Side-chain replacements in a minibinder against a DUF4333 domain-containing protein

The target was a DUF4333 domain-containing protein from Actinomycetes.

Target sequence: MATFALSSCGDSTPTVKQADVEKEVSAQLEKQVGQAPDDISCPGDLKGEVGTKMRCTLTAGEDELGVSVNVTSVDGDNVKFDIQVDQEPS

Starting binder sequence: SPEGVEGYVLFKMRYLERRMVKMDRYLREGGGSREEKERILATIERKARVLTEWFAENPDMARKHRETIERLRRMYEVVAKAAREALGV

Here is the predicted structure of the unmutated complex.
Amino acid sequence: MATFALSSCGDSTPTVKQADVEKEVSAQLEKQVGQAPDDISCPGDLKGEVGTKMRCTLTAGEDELGVSVNVTSVDGDNVKFDIQVDQEPS
Amino acid sequence: SPEGVEGYVLFKMRYLERRMVKMDRYLREGGGSREEKERILATIERKARVLTEWFAENPDMARKHRETIERLRRMYEVVAKAAREALGV
């Protein structure tokens, strides 16, 4: 009985909304390189667990580049992730 | 990290090259409105500055891509000068 009550208490894994992932990827590229891409499209919300991976698409002009997103730390609601842009276009 | 964004920087280098090729063709063969050529030149100048600053902050990457950087610099010296002369700027 007590075990079930404790296991039902609501610690939830934070989730970064699709739009916020897209904005943060764009912001990191702008901050690091000096110019934001035309568009970042990600497939959905990013689960806030270290090691969670996601593939997004960067659009710049006529070209598309794959972008890998990898969650590196989670501190409360604060989810951090790294990006790796593919070196060859899709 | 510089490794994480390298692919985006490489894309910018390719894009800069395409812009300079287009400008060079306009200058040699004719075509493009004055307004379009002014916009292309502005893009060339902006991209060259962004890339120069990034590689200055990332010397290991500048060494890794030295040959491409040198080729683009040589093309820039010719094309930007010719464009500025043609446009009177």
């Amino acid at each position: 009985m007590a075990t079930f009550a404790l296991s039902s208490c609501g610690d939830s894994t934070p989730t970064v909304k699709q739009a916020d992932v897209e904005k943060e990827v764009s912001a990191q590229l702008e901050k690091q390189v000096g110019q934001a891409p035309d568009d970042i499209s990600c497939p959905g919300d990013l689960k806030g667990e270290v090691g969670t991976k996601m593939r997004c698409t960067l659009t710049a002009g006529e070209d598309e580049l794959g972008v890998s997103v990898n969650v590196t730390s989670v501190d409360g609601d604060n989810v951090k992730f790294d990006i790796q842009v593919d070196q060859e276009p899709s | 990290s510089p490794e994480g964004v390298e692919g985006y920087v490489l894309f910018k280098m390719r894009y800069l090259e395409r812009r300079m090729v287009k400008m060079d063709r306009y200058l040699r063969e004719g075509g493009g409105s004055r307004e379009e050529k002014e916009r292309i030149l502005a893009t060339i100048e902006r991209k060259a500055r962004v890339l120069t600053e990034w590689f200055a902050e990332n010397p290991d990457m500048a060494r890794k891509h030295r040959e491409t950087i040198e080729r683009l610099r040589r093309m820039y010296e010719v094309v930007a000068k010719a464009a500025r002369e043609a446009l009177g700027v």

All structures and binding changes here were computed predictions, not measurements.

F11R, placed in the starting design, seemed highly unfavorable to predicted binding. F11, on the binder's first helix, had rested against target A60, D63 and L65, and the arginine candidate could not be placed with confidence. A charge probably suited this partly nonpolar patch poorly, despite the nearby aspartate.

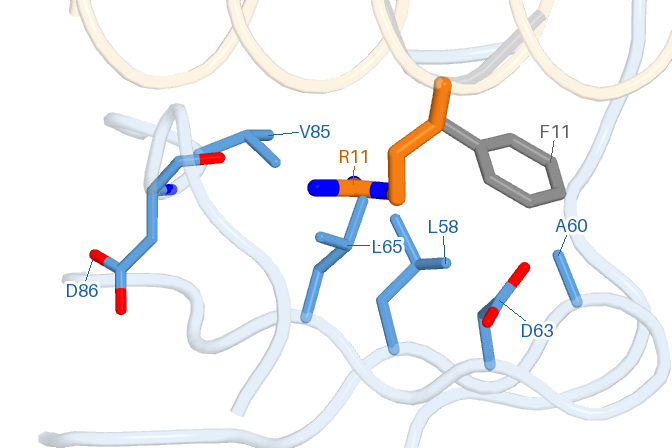
F11R overlaid on the earlier pose, with the old side chain gray, the new one orange, and target residues including A60, D63 and L65 blue. Only one of the repeated predictions is pictured each time, with dashes for its possible hydrogen bonds; the text follows the consensus of the predictions, so the two can differ.

The E3S candidate was predicted to bind far less strongly than the start. Binder E3, early in the first helix, had hydrogen-bonded through its backbone to target Q84, and with serine no reliable pose emerged. Serine offers the same backbone, so that contact did not explain the loss.

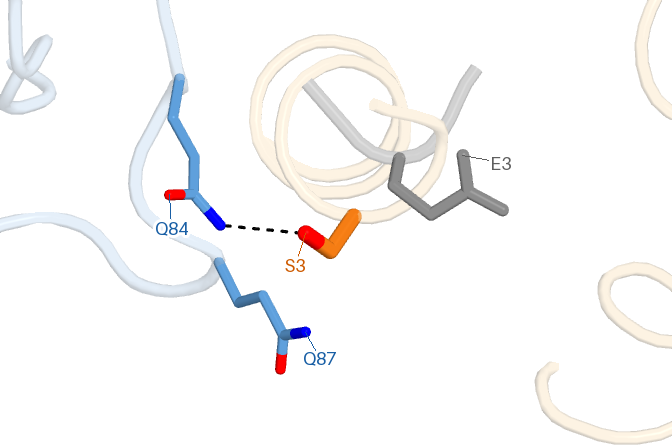
E3S beside target Q84 and Q87.

With F11D, binding was expected to be much poorer than for the start. Aspartate removed the ring from target A60 and L65 and would have brought a negative charge near target D63. The binding mode became uncertain, but together with F11R, this suggested that the site disfavored either charge.

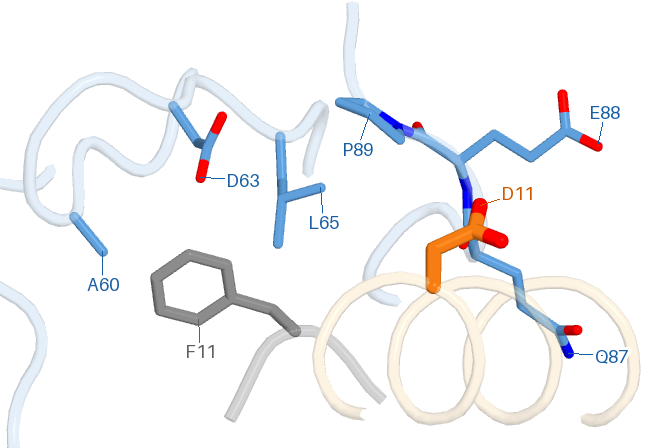
F11D overlaid on the earlier pose, near target A60, D63 and L65.

R14Q left the starting design the better predicted binder. R14, on the binder's first helix, had only grazed target L65, Q87 and P89, and the glutamine candidate had no dependable pose. Those faint contacts explained little, though a positive charge may have helped against this acidic target.

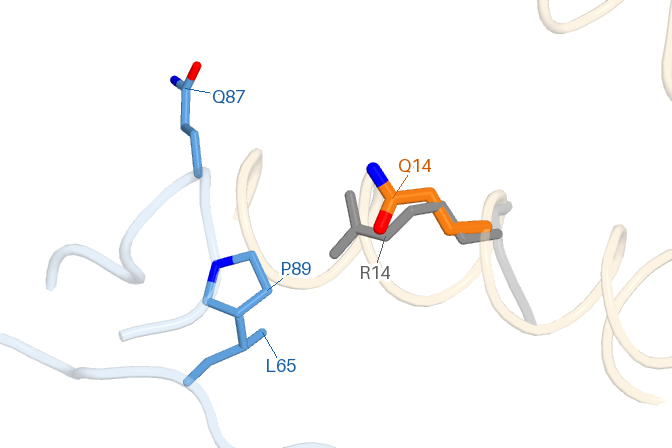
R14Q with target L65, Q87 and P89.

The V5T candidate, set against the start, was a weaker binder in the prediction. At this first-helix position, valine and threonine both lay against target L29, Q32 and V33. Their shapes are similar, so the likely cost was putting a hydroxyl on a mostly nonpolar surface.

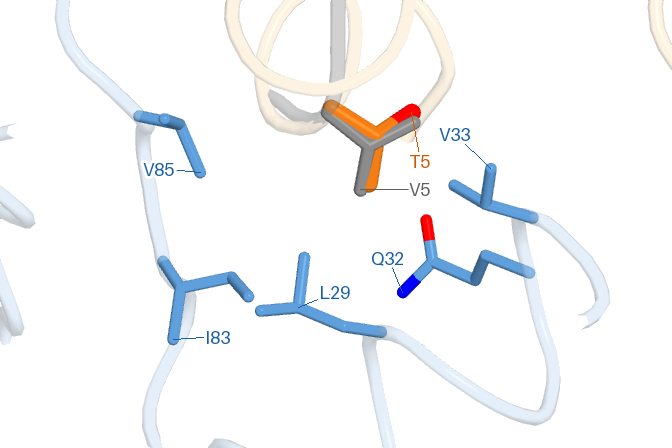
V5T among target L29, Q32, V33, I83 and V85.

Computed binding strength for W54V seemed far lower than for the start. W54, on the binder's second helix, had covered target V33 and hydrogen-bonded to the backbone of target Q32. Valine has neither that reach nor a side-chain donor, which may be why the candidate found no convincing placement.

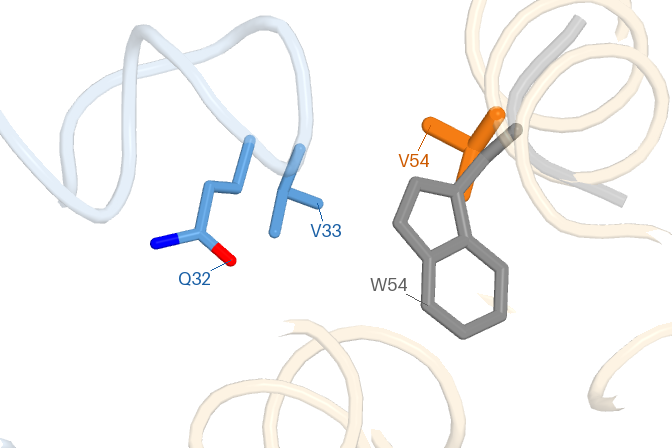
W54V beside target Q32 and V33.

K47L, placed in the starting design, seemed highly favorable to predicted binding. The second-helix lysine had hydrogen-bonded to target Q35, which leucine only brushed. The contacts did not explain the gain, although leucine favors helices and avoids the cost of partly burying a charge. This became the best design so far.

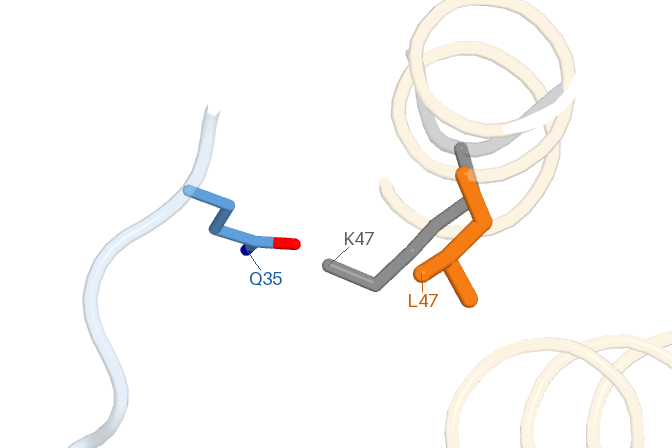
K47L next to target Q35.

With F11A added, the candidate was predicted to bind far more strongly than K47L alone, and it was carried forward. Alanine kept only glancing contact with target A60, D63 and L65, but binder Y8 now reached target A60, while binder R14 formed a salt bridge with target D63 and leaned on target P89. Removing the ring apparently let its neighbors settle against the target.

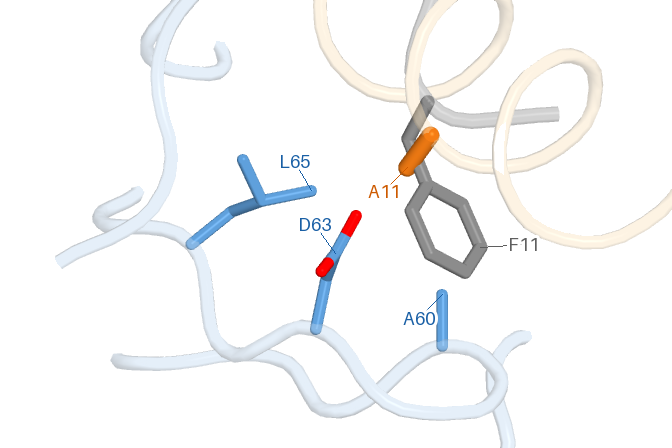
F11A with target A60, D63 and L65.

With K12L, binding was expected to be better than for K47L/F11A. The first-helix lysine had touched target V33 and Q35 and hydrogen-bonded to the latter, whereas leucine simply lay against Q35. Elsewhere, binder Y15 met target A60, binder V50 met target G34, and binder R46 gained a hydrogen bond to target Q35. The benefit may have come from this wider adjustment. K47L/F11A/K12L became the best design so far.

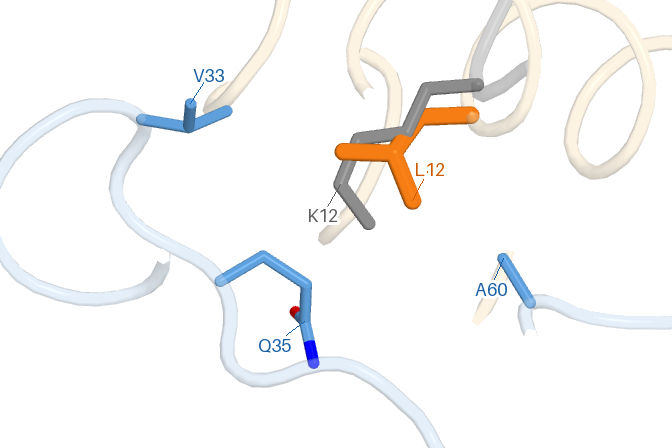
K12L near target V33, Q35 and A60.

G4A roughly matched the best design so far in predicted binding and was not kept. This first-helix position retained its backbone-to-backbone hydrogen bond with target V85. The new methyl touched target Q84, while binder S1 lost its backbone hydrogen bond to target Q32, perhaps an even trade.

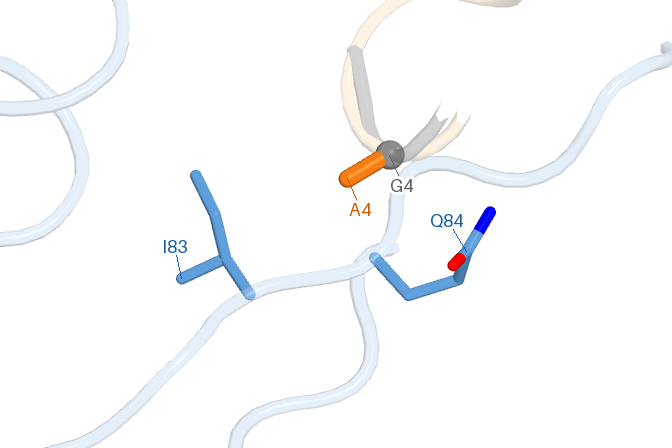
G4A beside target I83 and Q84.

The L12Y candidate, set against the best design so far, was modelled as an about equivalent binder. Tyrosine kept leucine's contact with target Q35, reached target A60 and hydrogen-bonded to the backbone of target A36. Binder R19 gained a salt bridge with target E62, but binder Y15 exchanged target A60 for E62, and binder A11 lost target L65. The gains and losses seemed to cancel, and leucine stayed.

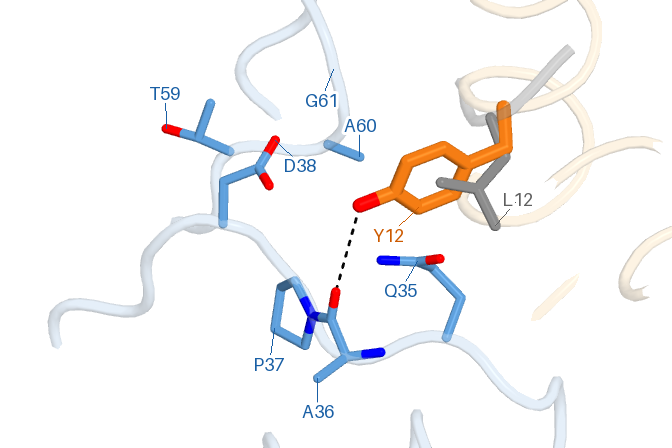
L12Y with target residues including Q35, A36 and A60.

Predicted binding strength for Y15H seemed level with the best design so far. Y15, on the binder's first helix, had lain across target A60 and G61, while the smaller histidine touched only G61. The A60 contact therefore looked dispensable, though tyrosine was retained.

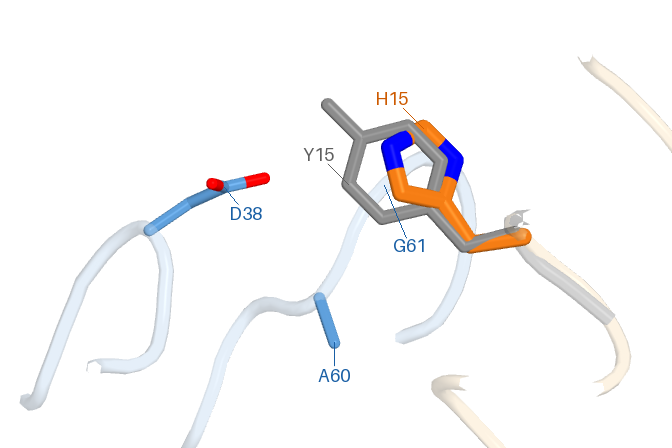
Y15H near target D38, A60 and G61.

A11Y, placed in the best design so far, seemed unfavorable to computed binding. Alanine had rested on target L65; tyrosine also touched target A60 and D63 and hydrogen-bonded to the target backbone at A60 and G61. Binder Y8 and L10 gained packing against target Q35 and Q87, respectively. However, binder R14 lost its salt bridge with target D63, and binder Y15 came off target A60 and G61. As with phenylalanine, a ring here apparently cost its neighbors more than it contributed, and alanine stayed.

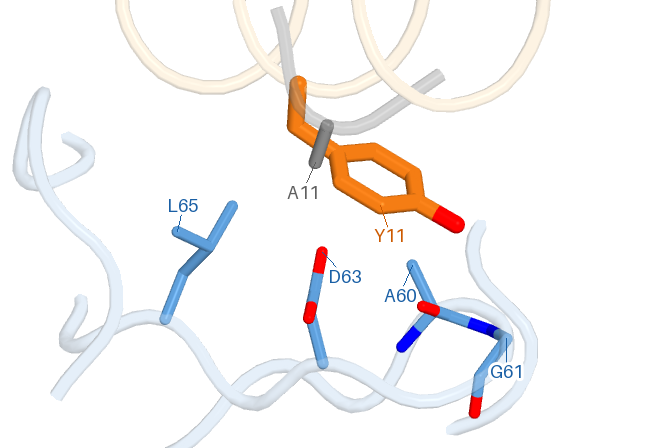
A11Y among target A60, G61, D63 and L65.

The Y15R candidate was predicted to bind about as strongly as the best design so far and was not adopted. Arginine kept the contact with target G61 and traded target A60 for a salt bridge with target D38. Ion pairs exposed to water often yield little net benefit, which may have applied here.

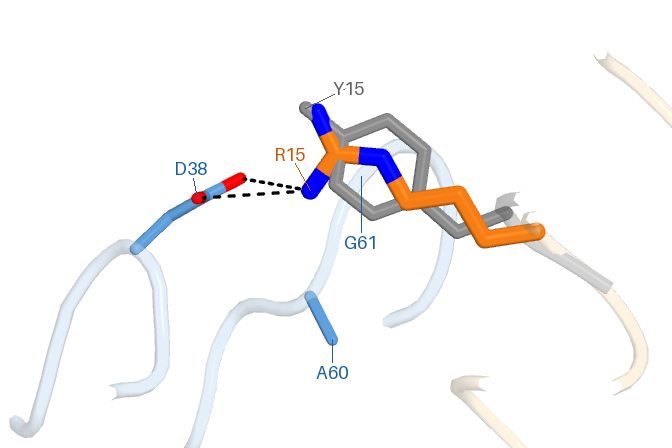
Y15R near target D38, A60 and G61.

With R46E, binding was expected to be comparable to the best design so far. The second-helix arginine had hydrogen-bonded to target Q35, which glutamate hardly reached. Binder L12 also lost target Q35, and binder Y15 lost target A60. These contacts seemed to matter little, but with no gain, arginine remained.

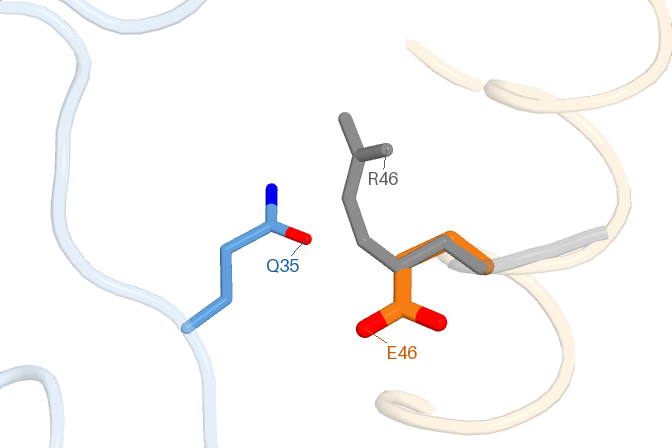
R46E next to target Q35.

R14Y left the best design so far ahead in predicted binding. Arginine had paired with target D63 and rested on target P89, whereas tyrosine only skimmed D63, and binder Y15 lost target A60. Together with R14Q, this suggested that the position wanted a long, positively charged side chain.

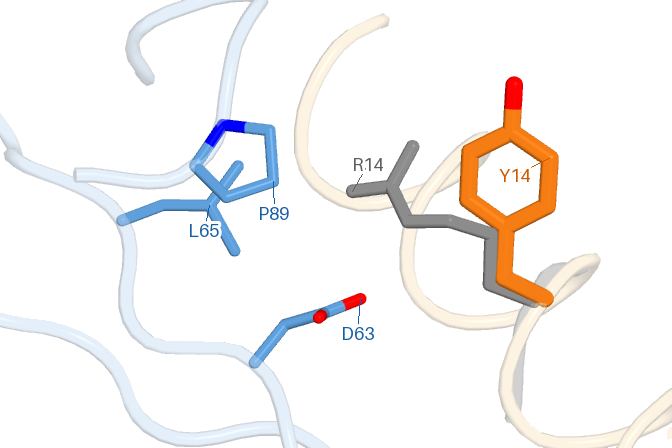
R14Y with target D63, L65 and P89.

The G4H candidate, set against the best design so far, was a roughly equivalent binder in the prediction and was not kept. Histidine preserved the backbone hydrogen bond with target V85, lay against target Q84 and hydrogen-bonded to the backbone of target I83. As with alanine, binder S1 lost its bond to target Q32, possibly offsetting the additions.

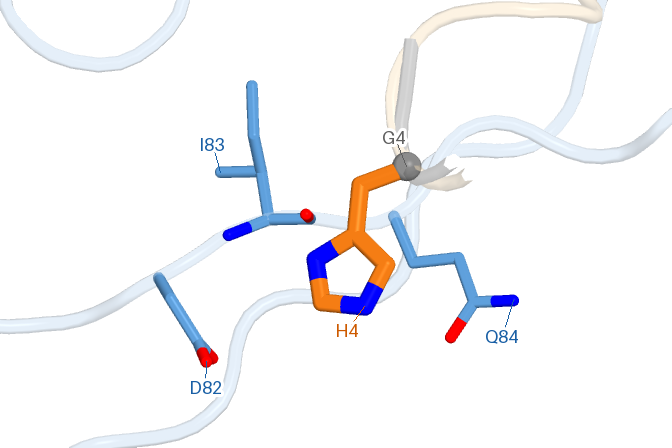
G4H beside target D82, I83 and Q84.

The best design overall was F11A/K12L/K47L, which had a confidently modelled interface and was predicted to bind far better than the start.

Final binder sequence: SPEGVEGYVLALMRYLERRMVKMDRYLREGGGSREEKERILATIERLARVLTEWFAENPDMARKHRETIERLRRMYEVVAKAAREALGV

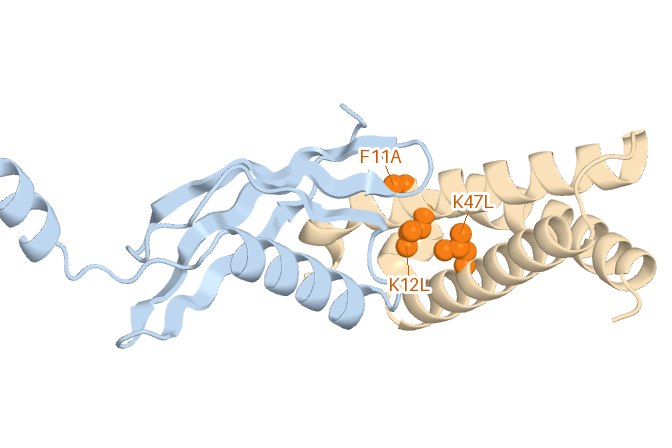
The final complex, with the target pale blue, the binder pale orange, and the side chains changed by F11A/K12L/K47L as orange spheres.

For this target, the predictions favored nonpolar coverage of its L29 and V33 patch, supplied by binder V5, Y8, V9, V50 and W54. Position 5 preferred valine to its polar lookalike, and position 54 preferred the large, hydrogen-bonding tryptophan to valine. Binder Y8 also reached target P37, L58 and V85 and bonded to the target backbone at Q35 and A36, though it was never varied. Near target Q35, leucine was favored over lysine at binder positions 12 and 47.

Toward target A60 through L65, the predictions favored a small, uncharged residue at binder position 11 and arginine at 14 to pair with target D63, alongside binder R18, which bridged to target E62 and D63. Binder positions 4, 15 and 46 tolerated the replacements tried, and 12 accepted tyrosine, but added contacts there brought no clear gain. On the binder, the predictions argued against a charge or bulky ring at 11, a hydroxyl at 5, and giving up E3, R14 or W54.